The starting design is a 125-residue nanobody (VHH) set against UPF0250 protein COB30_24000 from an Ectothiorhodospiraceae bacterium. All structures and outcomes here are model predictions, and none has been tested by experiment.

Target sequence: MSTDDTDNNGKNNGINNGNNGDRATNRNHSDDLESVIKYPCEFPVKAMGKNDAQLEAAVLDIIHRHAPGLKEGAIKTRPSSNGKYLSITITITAQNRAQLDAIYQELTDCERVLMAL

Starting design: EVQLLESGGGLVQPGGSLRLSCAASGRTSSIKRMGWFRQAPGKGREFVATINRAGTSTYYGDSVKGRFTISRDNSKNTAYLQMNSLRAEDTAVYYCAALARGRPVSGGGEPGTYWGQGTQVTVSS

Numbering runs sequentially along each chain, not by an antibody scheme, and every edit is to the binder.

The nanobody uses both loops and framework. Its framework residues F37, F47 and W115 cover a hydrophobic stretch of target strands made of M48, Y85, M115 and L117. Its R33, T50 and Y59 gather around target L114, while its D62 reaches the target loop at N82 and K84. CDR3 lies along the target's last strand and the helix bearing Y104, Q105 and T108. This design is the first incumbent, and each round edits the incumbent and is compared with it.

Round 1. Predicted binding affinity following K32A+T113I turns out lower. In CDR1, K32 forms a salt bridge with target E111 and hydrogen bonds to the backbone of T108 and D109, which alanine cannot do. In CDR3, T113 lies against target M115 and L117 and hydrogen bonds to A116; isoleucine adds bulk and removes the hydroxyl. The variant has no reliable pose, and either edit could be responsible.

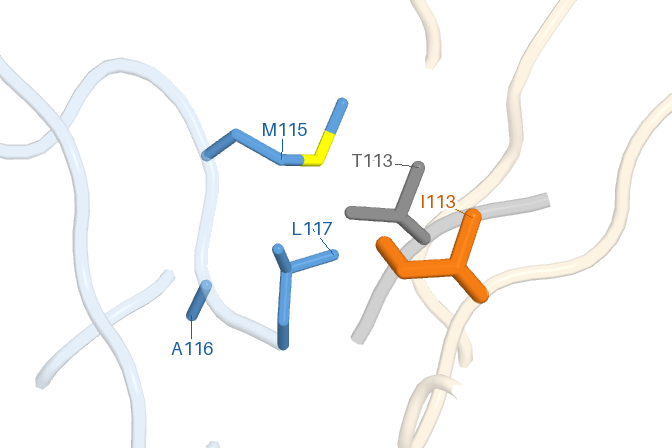
T113I beside target M115, A116 and L117, with the old side chain gray, the new one orange and target residues blue. Each close-up shows one of several predicted models, with close polar atoms joined by dashes; a bond that most other predictions lack is treated as absent in the text.

Round 2, entry G102L — predicted effect: unfavorable for binding. The backbone of G102 in CDR3 hydrogen bonds to target Q105. With leucine there, the model cannot place the binder with confidence. A side chain may crowd the helix or disfavor a loop shape that glycine allows.

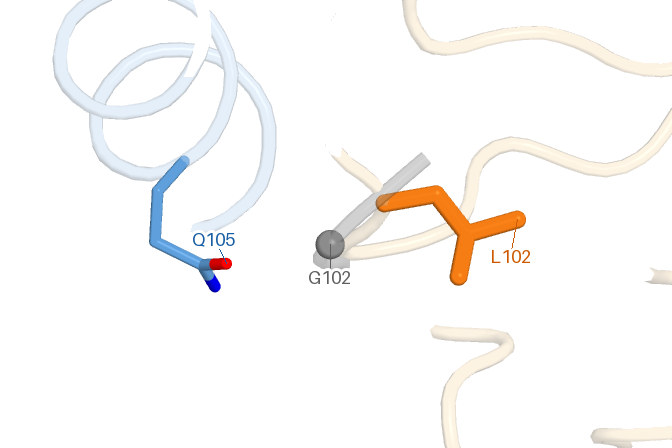
G102L near target Q105, with the variant laid onto the earlier pose.

Round 3. The likely effect of A100N+E110N is that binding gets weaker. Both CDR3 residues are peripheral, with A100 grazing target T108 and E110 grazing target L117. The pair adds a polar amide and removes a negative charge. No dependable pose emerges, and such faint contacts do not explain the loss.

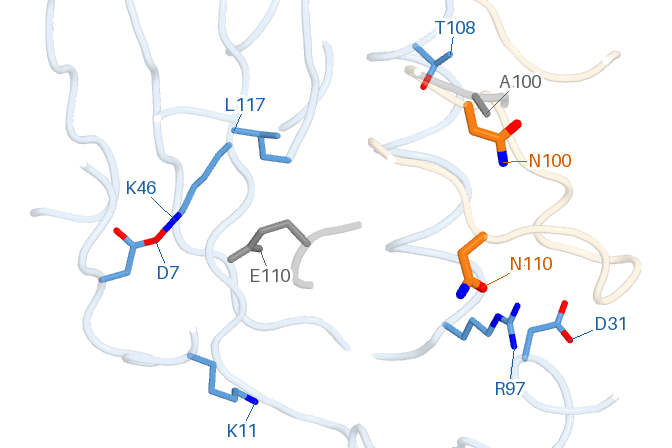
E110N and A100N laid onto the earlier pose, with target residues including R97, T108 and L117.

Round 4. Computed affinity following G102H+P111M turns out lower. Histidine puts a ring where glycine bonds to target Q105, and methionine replaces the CDR3 proline resting on target Y104. The pose becomes uncertain. Crowding at 102 would fit round 2, though losing proline's rigidity could also matter.

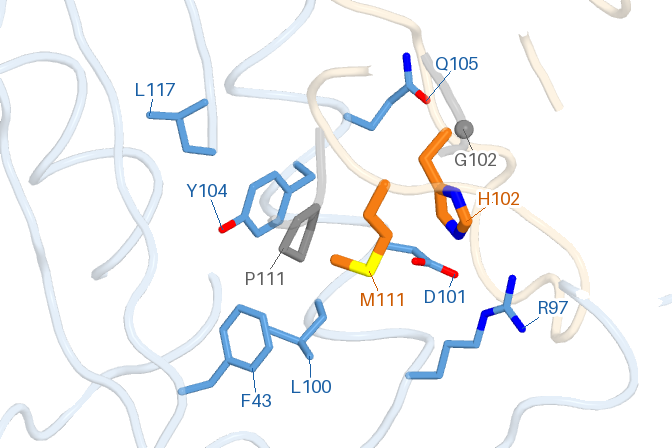
P111M and G102H laid onto the earlier pose, with target residues including F43, Y104, Q105 and L117.

Round 5, entry S106D+T113A — predicted effect: favorable for binding. S106 in CDR3 has no lasting contact, whereas D106 lies against target I37 and R97 and hydrogen bonds to Y39. A carboxylate plausibly suits that arginine and tyrosine hydroxyl. A113 gives up target L117 but keeps M115 and the backbone pairing with A116. The pose shifts, bringing binder R101 against target D109 and ending the closeness of binder E1 to the like-charged target D31. Both edits carry forward in the new incumbent, with their shares unresolved.

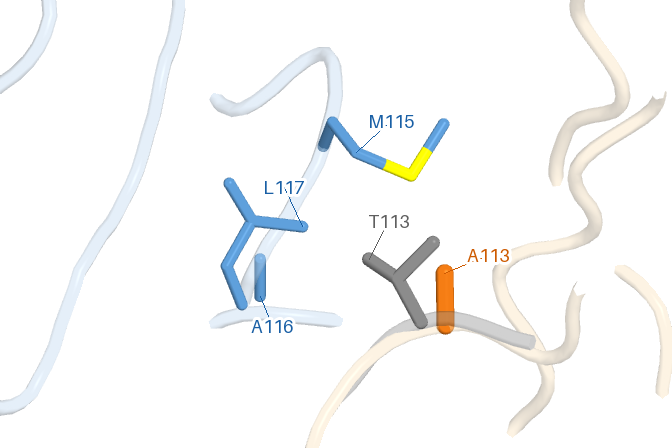
T113A beside target M115, A116 and L117.

Round 6. The likely effect of L99R+G112S is that binding gets much weaker. L99 in CDR3 nestles among target T108, M115 and A116, and G112 skims target Y104, A116 and L117. Both replacements are larger and more polar, and the model finds no convincing pose. One or both may be too big for the space between helix and strand.

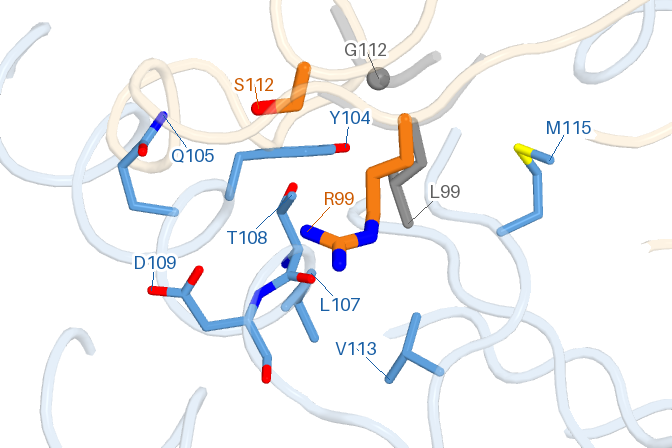
L99R and G112S laid onto the earlier pose, with target residues including Y104, T108, V113 and M115.

Round 7. Modelled affinity following R101K+D106S turns out lower. R101 in CDR3 leans on target Q105 and D109 and forms a salt bridge with the latter. The shorter lysine keeps the charge but only brushes them. Serine at 106 loses target I37, Y39 and R97. As the pose moves, binder V105 gains target A98 and D101, while F37 leaves target M48 and A113 leaves target M115. Either lost charged side-chain contact could account for the decline.

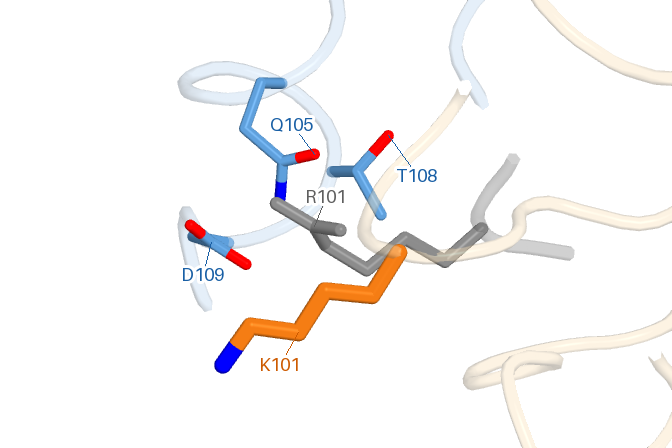
R101K beside target Q105, T108 and D109.

Round 8, entry R101Y+D106H — predicted effect: strongly unfavorable for binding. The same positions now receive rings, and no trustworthy pose results. Tyrosine cannot form a salt bridge with target D109, and histidine offers no negative charge near target R97. Together with round 7, this suggests that at least one of these positions needs its particular charged group.

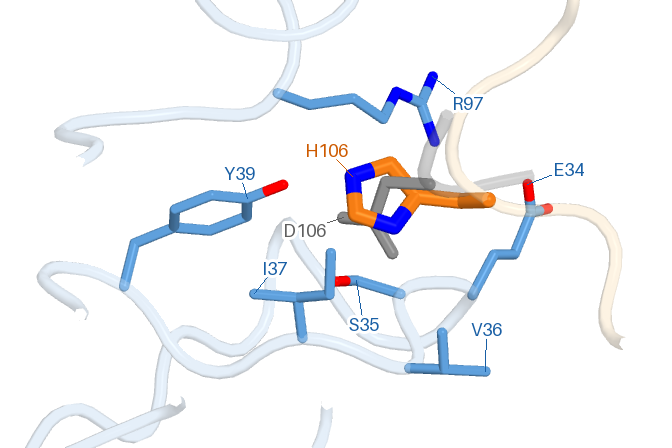
D106H laid onto the earlier pose, with target residues including I37, Y39 and R97.

Round 9. The likely effect of L99K+R103K is that binding gets much stronger. K99 keeps leucine's contact with target T108, but trades M115 and A116 for hydrogen bonds to the backbone of T108, C110 and V113. Carbonyls are typically left unpaired where a helix ends, so lysine's amine may be capping this one. Position 103 goes from faint contact with target Q105 to nothing steady. The pose shifts, and A113 loses its backbone bond to target A116. The contacts point toward K99, although it is not isolated. Both edits join the incumbent.

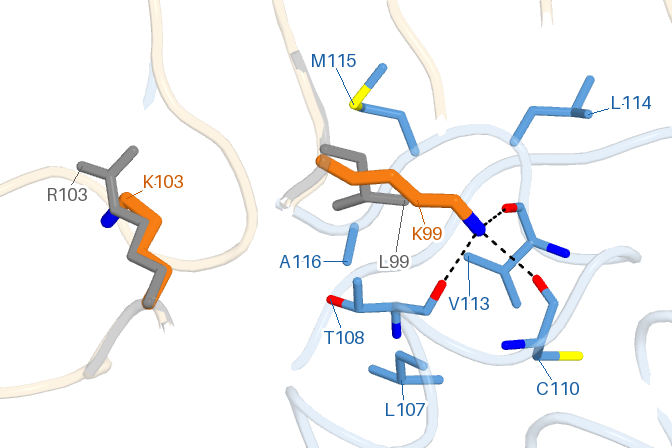
L99K and R103K, with target residues including T108, C110, V113 and M115.

Round 10. Predicted affinity following G102Y turns out much lower. Tyrosine loses glycine's backbone hydrogen bond to target Q105 and hardly meets that residue. In the shifted pose, binder P111 leaves target L117, and the return of the bond between A113 and target A116 does not compensate. Like leucine and histidine, tyrosine seems too bulky for this part of the loop.

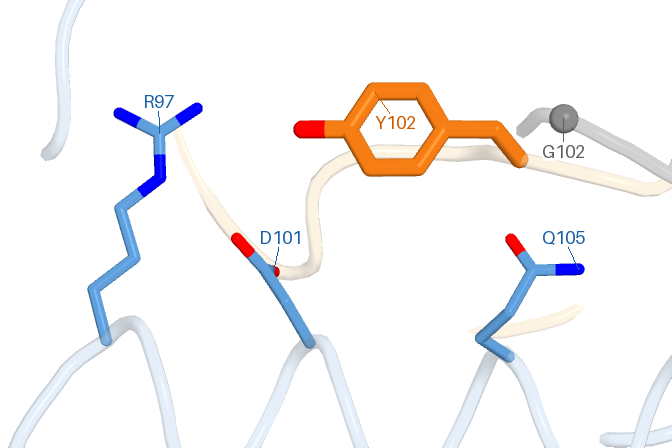
G102Y with target R97, D101 and Q105.

Round 11, entry G107D — predicted effect: favorable for binding. Neither glycine nor aspartate at this CDR3 position holds a contact with the target. The pose adjusts, with binder V105 gaining target D101 and leaving F43. The contacts do not explain the gain, which may come indirectly through loop shape or charge. D107 is kept in the incumbent.

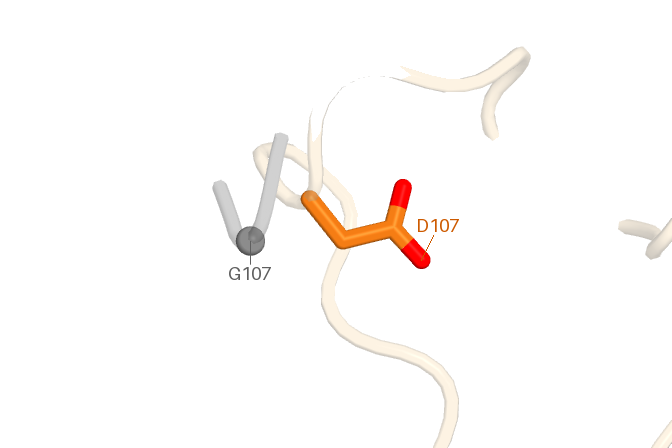
G107D, with no target residue close enough to be drawn.

Round 12. The likely effect of E110D+G112R is that binding gets much weaker. D110 exchanges a light touch on target L117 for contact with S30. Where glycine only skims the surface, R112 presses against target F43, Y104 and L117. The binder shifts and gains some contacts, including a salt bridge from D62 to target K84. However, V105 loses target L100 and its backbone bond to D101, and Y59 loses target Y85. A large charged group in this hydrophobic patch probably displaces the loop.

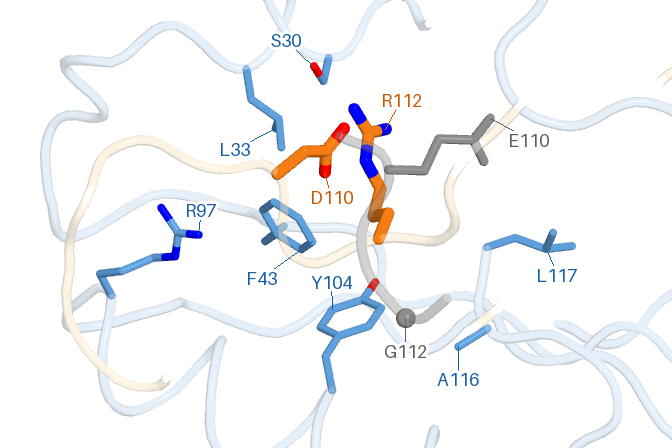
G112R and E110D, with target residues including S30, F43, Y104 and L117.

Round 13. Computed affinity following D106S+E110N turns out lower. D106, which now rests on target I37, becomes a serine that only just reaches target R97. N110 loses glutamate's marginal contact with target L117. In the altered pose, D62 forms a salt bridge with target K84, but V105 leaves target D101. Each edit removes a negative charge from CDR3, and each has appeared in an earlier losing pair, so the cost cannot be assigned.

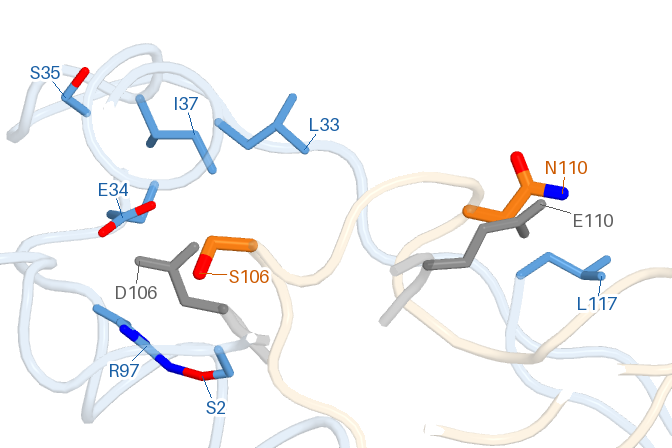
E110N and D106S, with target residues including I37, R97 and L117.

Round 14, entry G109S+G112F — predicted effect: strongly unfavorable for binding. Position 109 in CDR3 stays clear of the target with either residue. F112 settles against target Y104, but the binder moves, A113 comes off target M115, and W115 comes off target L117. The ring may act as a wedge. Since serine and arginine at 112 also belong to heavily losing pairs, size looks a likelier problem than polarity.

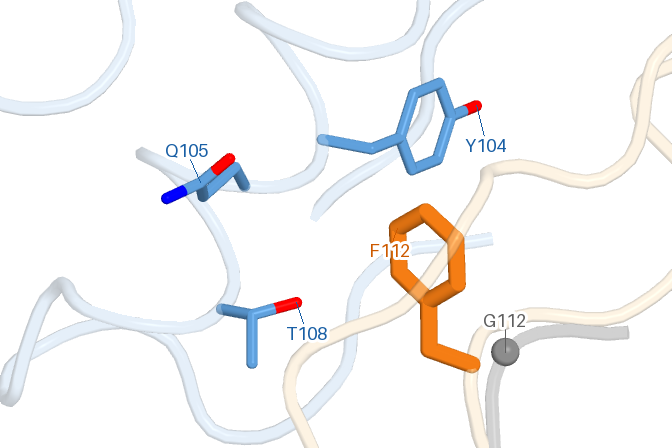
G112F beside target Y104, Q105 and T108, with the old binder laid onto the new pose.

Round 15. The likely effect of G102D+P104I is that binding gets weaker. D102 loses the backbone bond to target Q105, which binder R101 takes up in the shifted pose. I104 makes fuller contact with target D101 than proline does, while V105 moves from target D101 to F43 and D106 bonds to the backbone of target V36. Replacing both a glycine and a proline probably reshapes CDR3, and the new contacts do not offset the change.

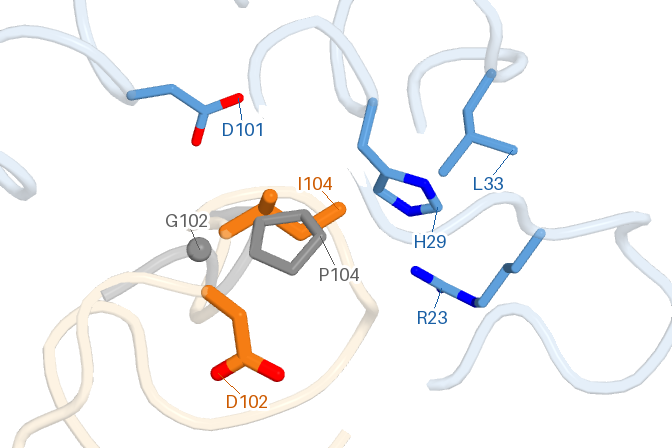
P104I and G102D, with target residues including L33 and D101 and the old binder laid onto the new pose.

Round 16. Modelled affinity following K99L+E110D turns out lower. Leucine again lies among target T108, M115 and A116, but cannot supply lysine's hydrogen bonds to the target backbone. D110 comes against target L117. As the pose shifts, K32 gains target T108, while A97 and A113 both lose target M115. This supports the capping interpretation of K99, though E110D may contribute.

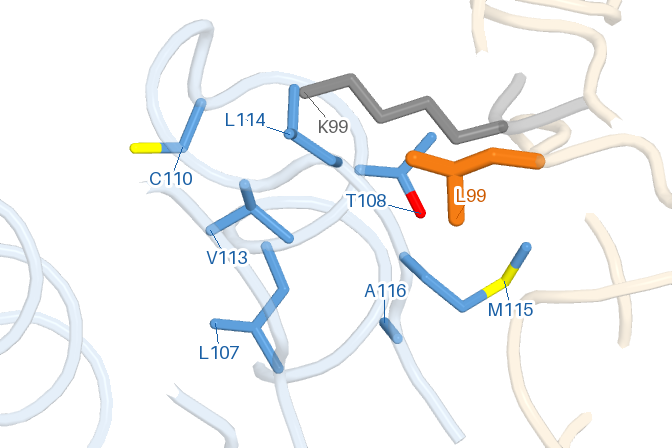
K99L with target residues including T108, C110, V113, M115 and A116.

The best design overall is the incumbent from round 11, carrying L99K+R103K+S106D+G107D+T113A. Its modelled interface is confident, and it is predicted to bind much more strongly than the start.

Final design: EVQLLESGGGLVQPGGSLRLSCAASGRTSSIKRMGWFRQAPGKGREFVATINRAGTSTYYGDSVKGRFTISRDNSKNTAYLQMNSLRAEDTAVYYCAAKARGKPVDDGGEPGAYWGQGTQVTVSS

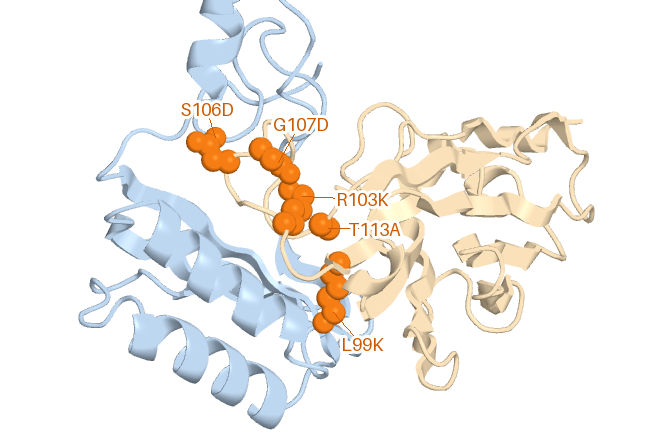
The whole final complex, with the target pale blue, the binder pale orange and side chains that differ from the start as orange spheres.

For this target, the predictions favor a binder that covers the hydrophobic strands and adds polar contacts around the adjoining helix. Binder F37, F47, Y59 and W115 provide aromatic cover for target M48, Y85, L114, M115 and L117, and D62 hydrogen bonds to the target's S80–N82 loop. These positions are never edited, so their value is inferred from contacts alone.

In CDR3, the predictions favor lysine at 99 for the target backbone at T108, C110 and V113, and arginine at 101 for target D109, which also pairs with binder K32. They favor aspartate at 106 near target I37, and at 107 without any direct contact, while both replacements for E110 appear only in losing pairs. Compact nonpolar residues complete the fit, with V105 and P111 around target Y104 and A113 on target M115.

The changes to avoid are side chains in place of G102 or G112, and probably the loss of charge at 99, 101 or 106. Single edits support this directly for G102, while the rest comes from paired edits. In these models, a larger residue that gains a contact of its own often costs others across the interface.